Target, a helix-turn-helix protein from Actinomycetes (possibly one domain of it): MNEQTGRPVLIFDAVAFDAAVKERGYETQADKAGFLGVSRASYSKVTRGLEQPSPKFIAAVLIKLSDPDSPDSLNRFFKAEIR

Starting antibody Fv: VH: EVQLVESGGGLVQPGGSLRLSCAASGFTFRRNVMNWVRQAPGKGLEWVGEIRNNAGTDTTHYAESVKGRFTISRDDSKNSLYLQMNSLKTEDTAVYYCARIYRDYDSSGEGHTVLDPWGQGTTVTVSS VL: DIVMTQTPLSLSVTPGQPASISCKSSQSFNGEDDERTLNWVLQKPGQSPQRLIYEVSKRDSGVPDRFSGSGSGTDFTLKISRVEAEDVGVYYCMQDIETITFGQGTKLEIK

In silico complex, binder last:
């Protein structure tokens, strides 16, 4: 159950991520997991909302897709919510 | 208590259509990943597909055997999951179940996957 | 797709005796993240399926300790230390790495 009343959580925006990596040829879940250096299962569960992104997951997204001219990289790929 | 109740099954001719429903209660339906699973008479379980919410957009995935013919949707205001089945074939004859998969978190924040009890199923018979 | 192959497909056991069911995957489960998706499901006669074991070896609520799961990589096993009449049904392994797939099922009967 992903409903935790009053808990801060970070939600991965897989649609934004998919758009950012599609031009680089990363289209399957296995390709995207490999790009981030995470397991297939972890990628699948995070994108399905079944698991919060780990610090490693977050760092990988930010490092590999960071634009040094854009301070909003975290907000591009993640949304903070109270649940 | 989590409850999932499937309905809408029946007898249909090959090439026909049916729409199955799954009424959910006992959990916050919105944003949960929901699945359809079927079981042909005397056969094992077969995953049909899933629907999930990804940052406000529903996305779906399907087993190859039903891709292009079946569509999963949901209505969060009615806590209901749907399976639209078109171009039905005799091999689609089965009991259809809906199921939820979710992660639960312990007090340390460590997650684990929980598969809820399944509903009773609804029977689809595709026969001439 | 990951194919889950169960053996045996049918098992007839004298009450009080042990039973063992093997589940082999077509692709290796790499580390704990993949293994956390490995579940065992029981469908008793005339009932809907119910989860029995999750994350390879963890018993679901209310499951007796005579049920145990183990395995890694491609090889997973469900064991029942002493089979009872209430254990009859069809046992499925399942995985959910990217999408869900089930083994063919193992029908357990009392001899």
């Amino acid at each position: 159950m992903n409903e935790q009343t009053g808990r801060p959580v970070l939600i991965f925006d897989a649609v934004a991520f998919d758009a950012a990596v599609k031009e680089r040829g990363y289209e399957t879940q296995a390709d995207k997991a490999g790009f981030l250096g995470v397991s297939r299962a972890s990628y699948s569960k995070v994108t399905r909302g079944l698991e919060q992104p780990s610090p490693k997951f977050i760092a990988a997204v930010l490092i590999k897709l960071s634009d040094p001219d854009s301070p909003d990289s975290l907000n591009r790929f993640f949304k903070a919510e109270i649940r | 208590e989590v409850q999932l109740v499937e309905s809408g099954g029946g007898l249909v001719q090959p090439g026909g259509s049916l729409r199955l429903s799954c009424a959910a209660s006992g959990f916050t339906f919105r944003r949960n990943v929901m699945n359809w699973v079927r079981q042909a008479p005397g056969k094992g379980l077969e995953w049909v597909g899933e629907i999930r919410n990804n940052a406000g957009t529903d996305t779906t995935h399907y087993a190859e055997s039903v891709k292009g013919r079946f569509t999963i949707s949901r209505d969060d205001s009615k806590n209901s999951l749907y399976l639209q089945m078109n171009s039905l074939k005799t091999e689609d004859t089965a009991v259809y179940y809906c199921a939820r998969i979710y992660r639960d978190y312990d007090s340390s924040g460590e997650g684990h996957t929980v598969l809820d009890p399944w509903g009773q199923g609804t029977t689809v018979t595709v026969s001439s | 797709d990951i194919v889950m192959t169960q053996t045996p497909l049918s098992l007839s056991v004298t009450p009080g005796q042990p039973a063992s069911i093997s589940c082999k995957s077509s692709q290796s489960f790499n580390g704990e993240d993949d293994e956390r998706t490995l579940n065992w499901v029981l469908q008793k006669p005339g009932q809907s399926p119910q989860r029995l074991i999750y994350e390879v070896s963890k018993r679901d609520s209310g499951v007796p300790d005579r049920f145990s799961g183990s395995g890694s990589g491609t090889d997973f096993t469900l064991k029942i230390s002493r089979v009872e009449a209430e254990d009859v049904g069809v046992y499925y392994c399942m995985q959910d790495i990217e999408t869900i797939t089930f083994g063919q099922g193992t029908k357990l009967e009392i001899k």

The site was mostly helical, taking in target A14, V15, Q29 and much of the basic stretch from R40 to R48. Loops supplied D13, S39, L50 and E51, and strands added I11, F12, I82 and R83.

Binder residues are marked HC (heavy chain) or LC (light chain) and numbered sequentially along each chain, not by an antibody scheme. All structures and binding outcomes here were computer predictions, not measurements.

## Round 1: LC 34

Changing D to G at LC position 34 lowered predicted affinity. Neither the start nor this CDR-L1 variant could be placed reliably on the target, so no contact explained the drop. The start remained the working design.

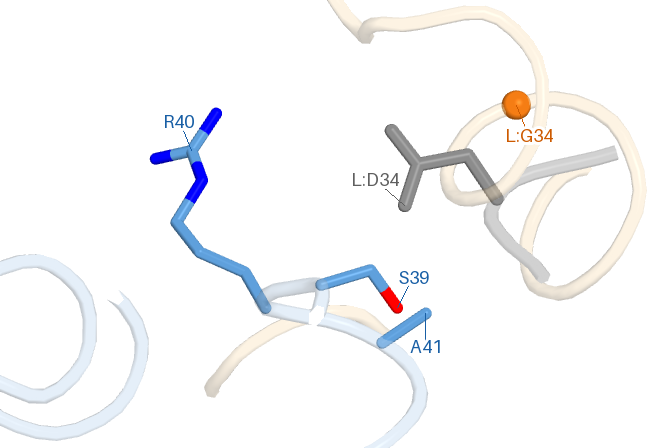
LC D to G at position 34 near target S39, R40 and A41, with the old side chain gray, the new one orange and the target blue. In every panel, a dashed line is a polar contact in that particular model; only those that persist from model to model count as bonds in the text.

## Round 2: HC 52 and 54

With R to W at HC position 52 and N to I at HC position 54, computed binding went down. There was still no dependable binding mode, and the effects of the two CDR-H2 mutations could not be separated. Both were dropped.

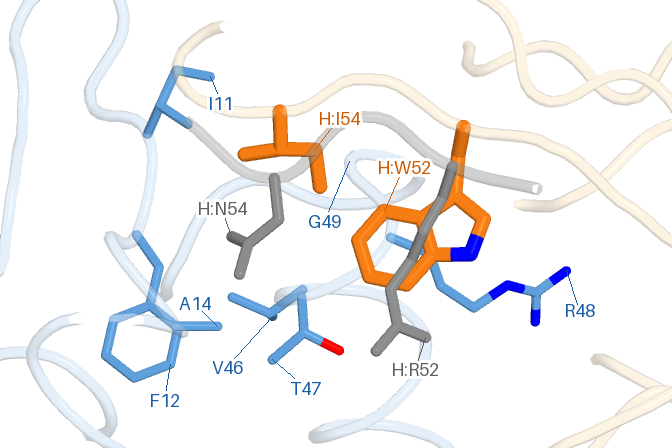
HC R to W at position 52 and N to I at position 54, near target I11, F12, A14, T47 and R48.

## Round 3: HC 52 and LC 31

R to Y at HC position 52, together with G to S at LC position 31, made the modelled interaction much stronger. The Fv now had a defined position, with HC Y52 against target T47 and R48, and LC S31 grazing target S39. The tyrosine had the more substantial contact, but this round alone could not assign credit. Both mutations entered the working design.

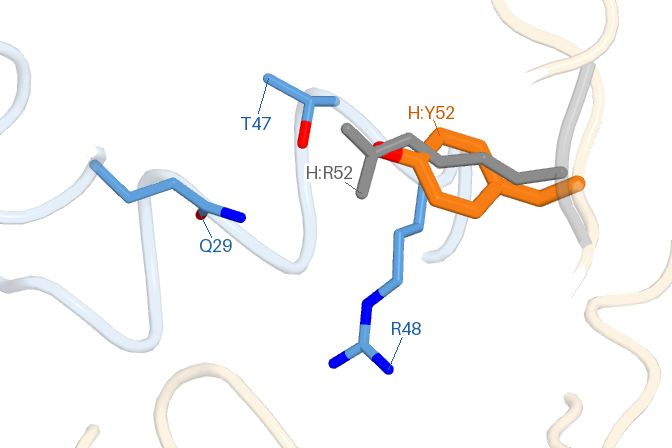
HC R to Y at position 52, with target Q29, T47 and R48.

## Round 4: LC 31

S to T at LC position 31 left predicted affinity about level. Threonine, with its extra methyl, met target S39 more fully. Elsewhere, HC R31 gained a hydrogen bond to the target I82 backbone, HC Y102 settled against target L50, and HC S107 reached target R7. However, HC I101 lost target L50 and LC E98 lost target Q29, so the changes may have cancelled. Serine stayed.

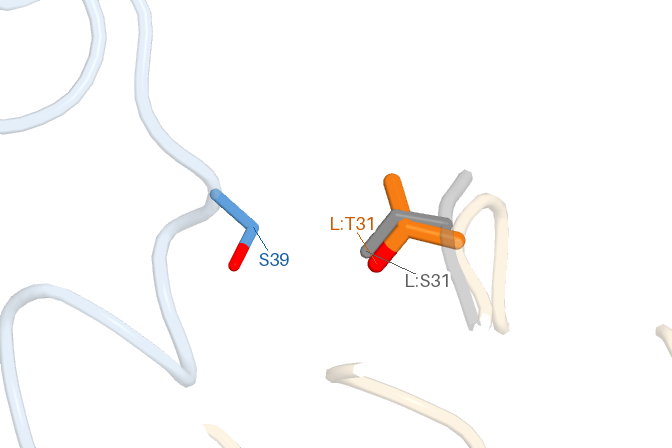
LC S to T at position 31, beside target S39.

## Round 5: HC 101

After I to V at HC position 101, computed binding went up, and valine was carried forward. Both side chains rested on target L50, so the contacts did not explain the gain. Perhaps the smaller one kept this hydrophobic contact with less crowding in CDR-H3.

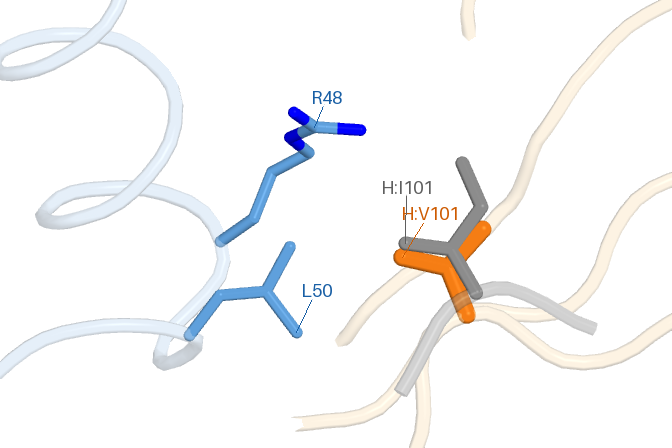
HC I to V at position 101, with target R48 and L50.

## Round 6: HC 26

G to A at HC position 26 left the modelled interaction essentially unchanged. Neither residue engaged the target consistently from this part of CDR-H1, so the added methyl presumably had nothing to meet. Glycine was kept.

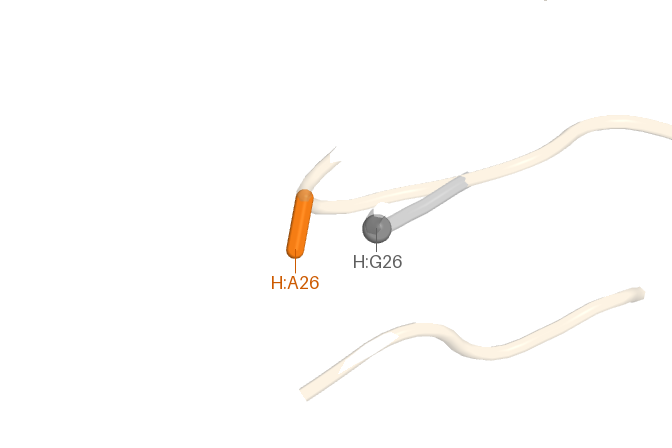
HC G to A at position 26, with no target residue near enough to draw.

## Round 7: HC 26 again

With G to M at HC position 26, predicted affinity held steady. Even this long side chain found no lasting partner on the target. HC N54 traded its contacts with target A14 for a backbone hydrogen bond to target V46 and contact with R48, to no apparent benefit. The mutation was not adopted.

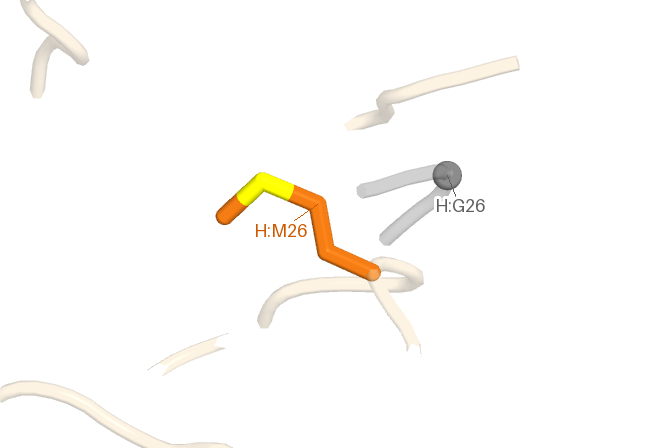
HC G to M at position 26, with no target residue close enough to show.

## Round 8: HC 52

Reverting Y to R at HC position 52 sent computed binding sharply down. The ring's contact with target T47 and R48 was gone, and the Fv no longer docked convincingly. Because LC S31 was still present, this isolated the value of the tyrosine, which stayed. An aromatic ring can lie along an arginine, whereas a second positive charge was probably repelled by target R48.

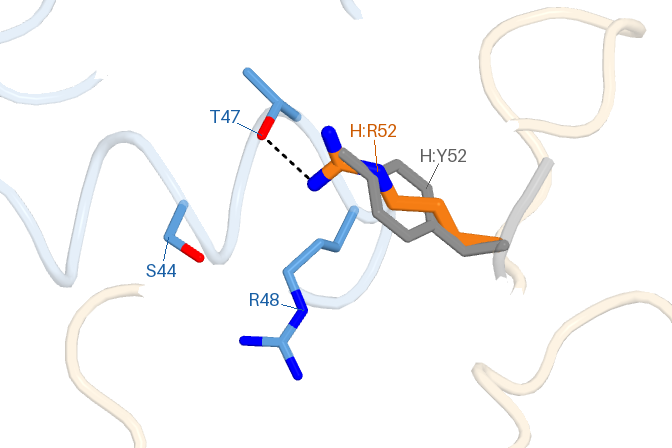
HC Y to R at position 52, near target S44, T47 and R48.

## Round 9: HC 33

V to H at HC position 33 made the modelled interaction far weaker. Histidine touched target R48 and L50 as valine had, but HC T57 lost contact with target V15. The larger, more polar ring may have fitted poorly and nudged the neighbouring CDR-H2. Valine was retained.

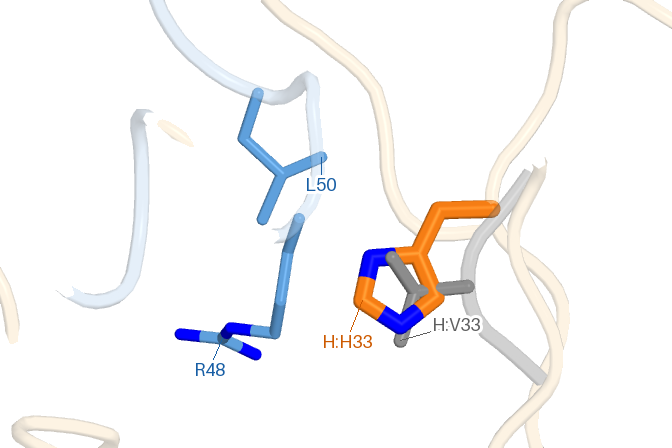
HC V to H at position 33, with target R48 and L50.

## Round 10: HC 57

T to I at HC position 57 made little difference to computed binding. Both beta-branched residues leaned on target V15, suggesting that the hydroxyl was dispensable and extra hydrophobic surface added little. The working design kept threonine.

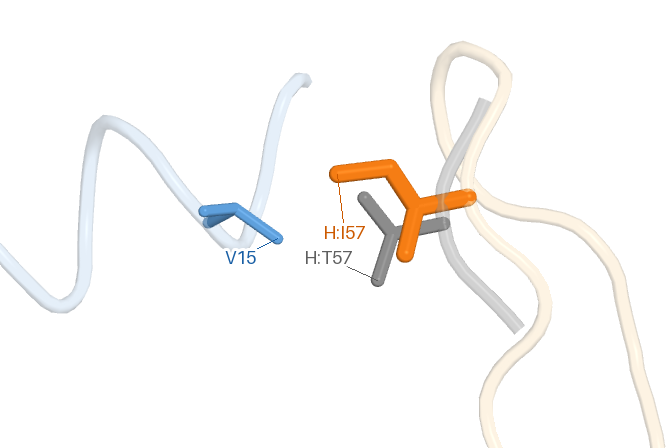
HC T to I at position 57, beside target V15.

## Round 11: HC 54

On changing N to G at HC position 54, predicted affinity fell steeply. Asparagine had hydrogen-bonded to the backbone of target F12, A14 and T47 while sitting against A14. With glycine, no reliable complex emerged. The amide probably anchored CDR-H2 across separate segments of the target, and glycine may also have loosened the loop. Asparagine stayed.

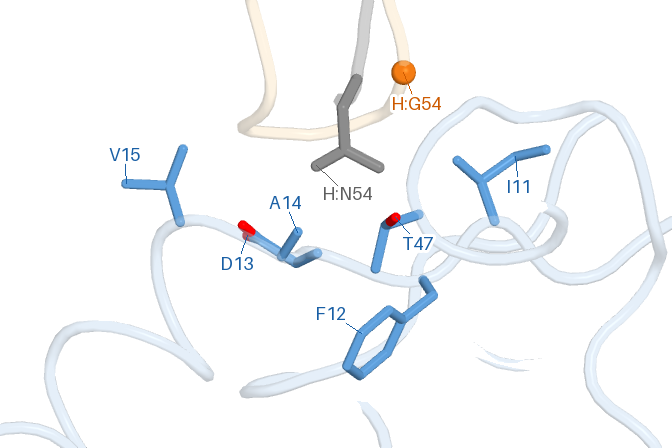
HC N to G at position 54, with target I11 through V15 and T47.

## Round 12: HC 113

T to V at HC position 113 strengthened the modelled interaction. Threonine had only brushed target K45 and L50, whereas valine nestled against both. A methyl in place of the hydroxyl likely suited the leucine and the lysine's aliphatic stem. Meanwhile, HC R103 exchanged its salt bridge and packing with target E51 for a hydrogen bond to the target L50 backbone. Valine joined the working design.

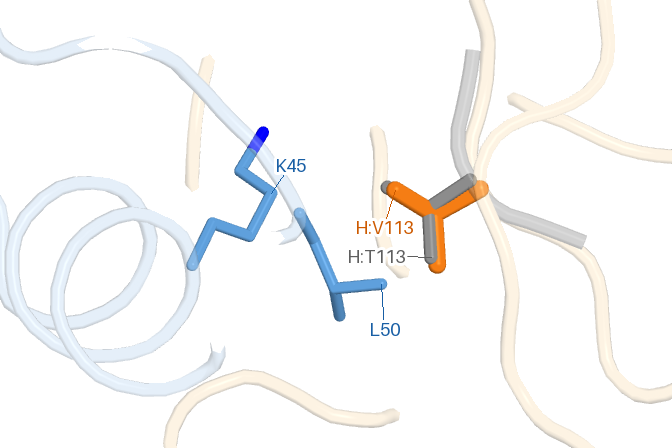
HC T to V at position 113, with target K45 and L50.

## Round 13: HC 102

With Y to L at HC position 102, computed binding went down a long way. Both residues only skimmed target L50, so the contacts offered no explanation. The tyrosine, which was kept, may have supported the shape of CDR-H3.

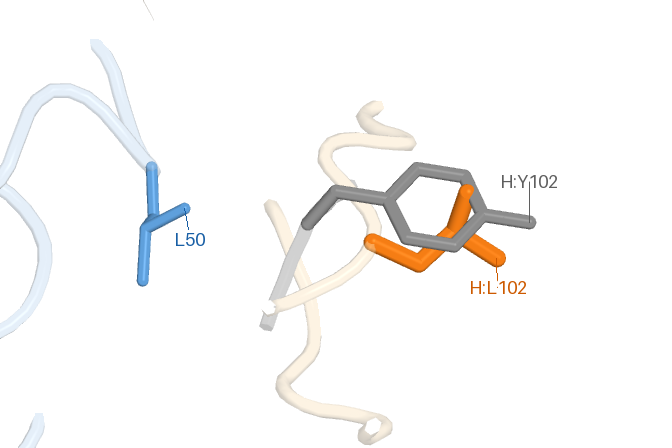
HC Y to L at position 102, near target L50.

## Round 14: HC 50 and 54

E to Q at HC position 50 plus N to I at HC position 54 reduced predicted affinity. At HC 50, the salt bridge to target R48 became a hydrogen bond. At HC 54, isoleucine lay against target I11 but could not replace the amide's bonds to the backbone. Either loss could have been responsible, and neither mutation was kept.

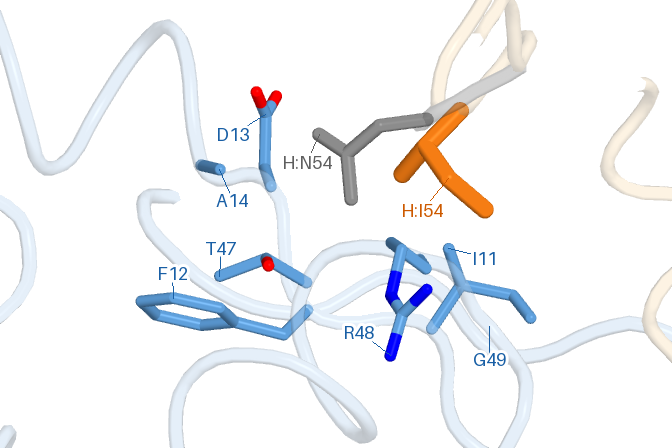
HC N to I at position 54, near target I11, F12, A14, T47 and R48.

## Round 15: HC 103

After R to L at HC position 103, the modelled interaction got weaker. Leucine contacted target K45, L50 and E51 but gave up arginine's hydrogen bond to the L50 backbone. The LC S28 backbone gained a hydrogen bond to target R40, and LC D33 and D34 formed salt bridges with target K45 and R40, respectively. Against that, HC T57 left target V15, HC V113 left target L50, and LC E98 lost its salt bridge to target R40. The new contacts apparently did not cover the losses, and arginine stayed.

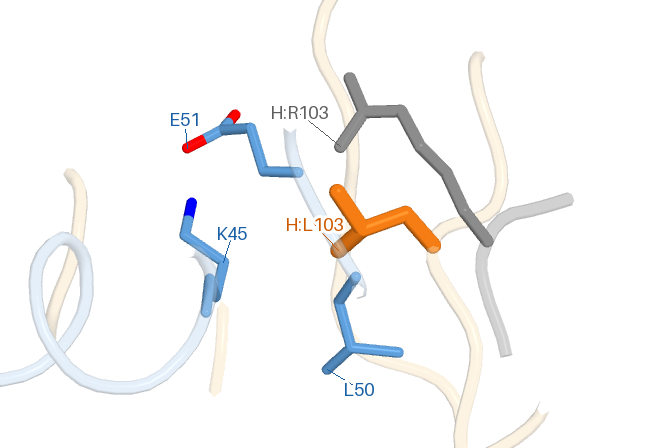
HC R to L at position 103, with target K45, L50 and E51.

## The resulting design

The best design overall came from round 12: VH: EVQLVESGGGLVQPGGSLRLSCAASGFTFRRNVMNWVRQAPGKGLEWVGEIYNNAGTDTTHYAESVKGRFTISRDDSKNSLYLQMNSLKTEDTAVYYCARVYRDYDSSGEGHVVLDPWGQGTTVTVSS VL: DIVMTQTPLSLSVTPGQPASISCKSSQSFNSEDDERTLNWVLQKPGQSPQRLIYEVSKRDSGVPDRFSGSGSGTDFTLKISRVEAEDVGVYYCMQDIETITFGQGTKLEIK

It differed from the start by HC Y52, HC V101, HC V113 and LC S31. Its predicted affinity was far higher, and its interface was modelled with confidence.

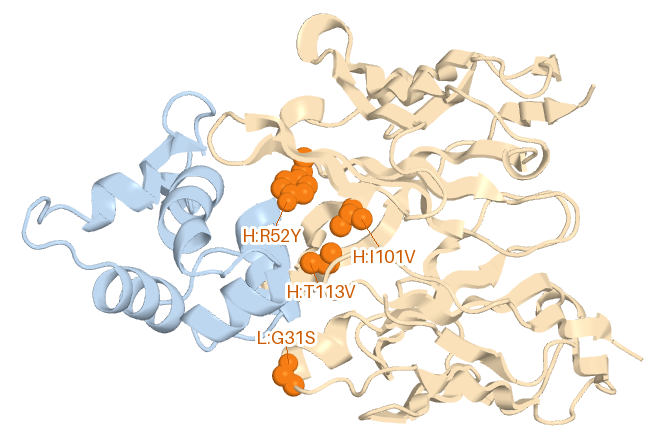
The whole final complex, with the target pale blue, the binder pale orange and side chains that differ from the start as orange spheres.

The predictions favored a binder built around target R48 and L50. R48 was met by an aromatic ring at HC 52 and by acidic HC E50 and LC D96, though neither acid was tested alone. L50 suited compact hydrophobic side chains, with valine preferred at HC 33, 101 and 113. Hydrogen bonds to the target backbone came from asparagine at HC 54 and arginine at HC 103, and tyrosine was favored at HC 102 despite minimal contact. LC Q27, D33, D34, I97 and E98 covered target S39 to A41, but their preferences went largely unexplored.

The substitutions at HC 26 and 57, and threonine for serine at LC 31, made little predicted difference. What the predictions argued against was arginine at HC 52, histidine's polar bulk at HC 33, leucine at HC 102 or 103, and giving up the amide at HC 54.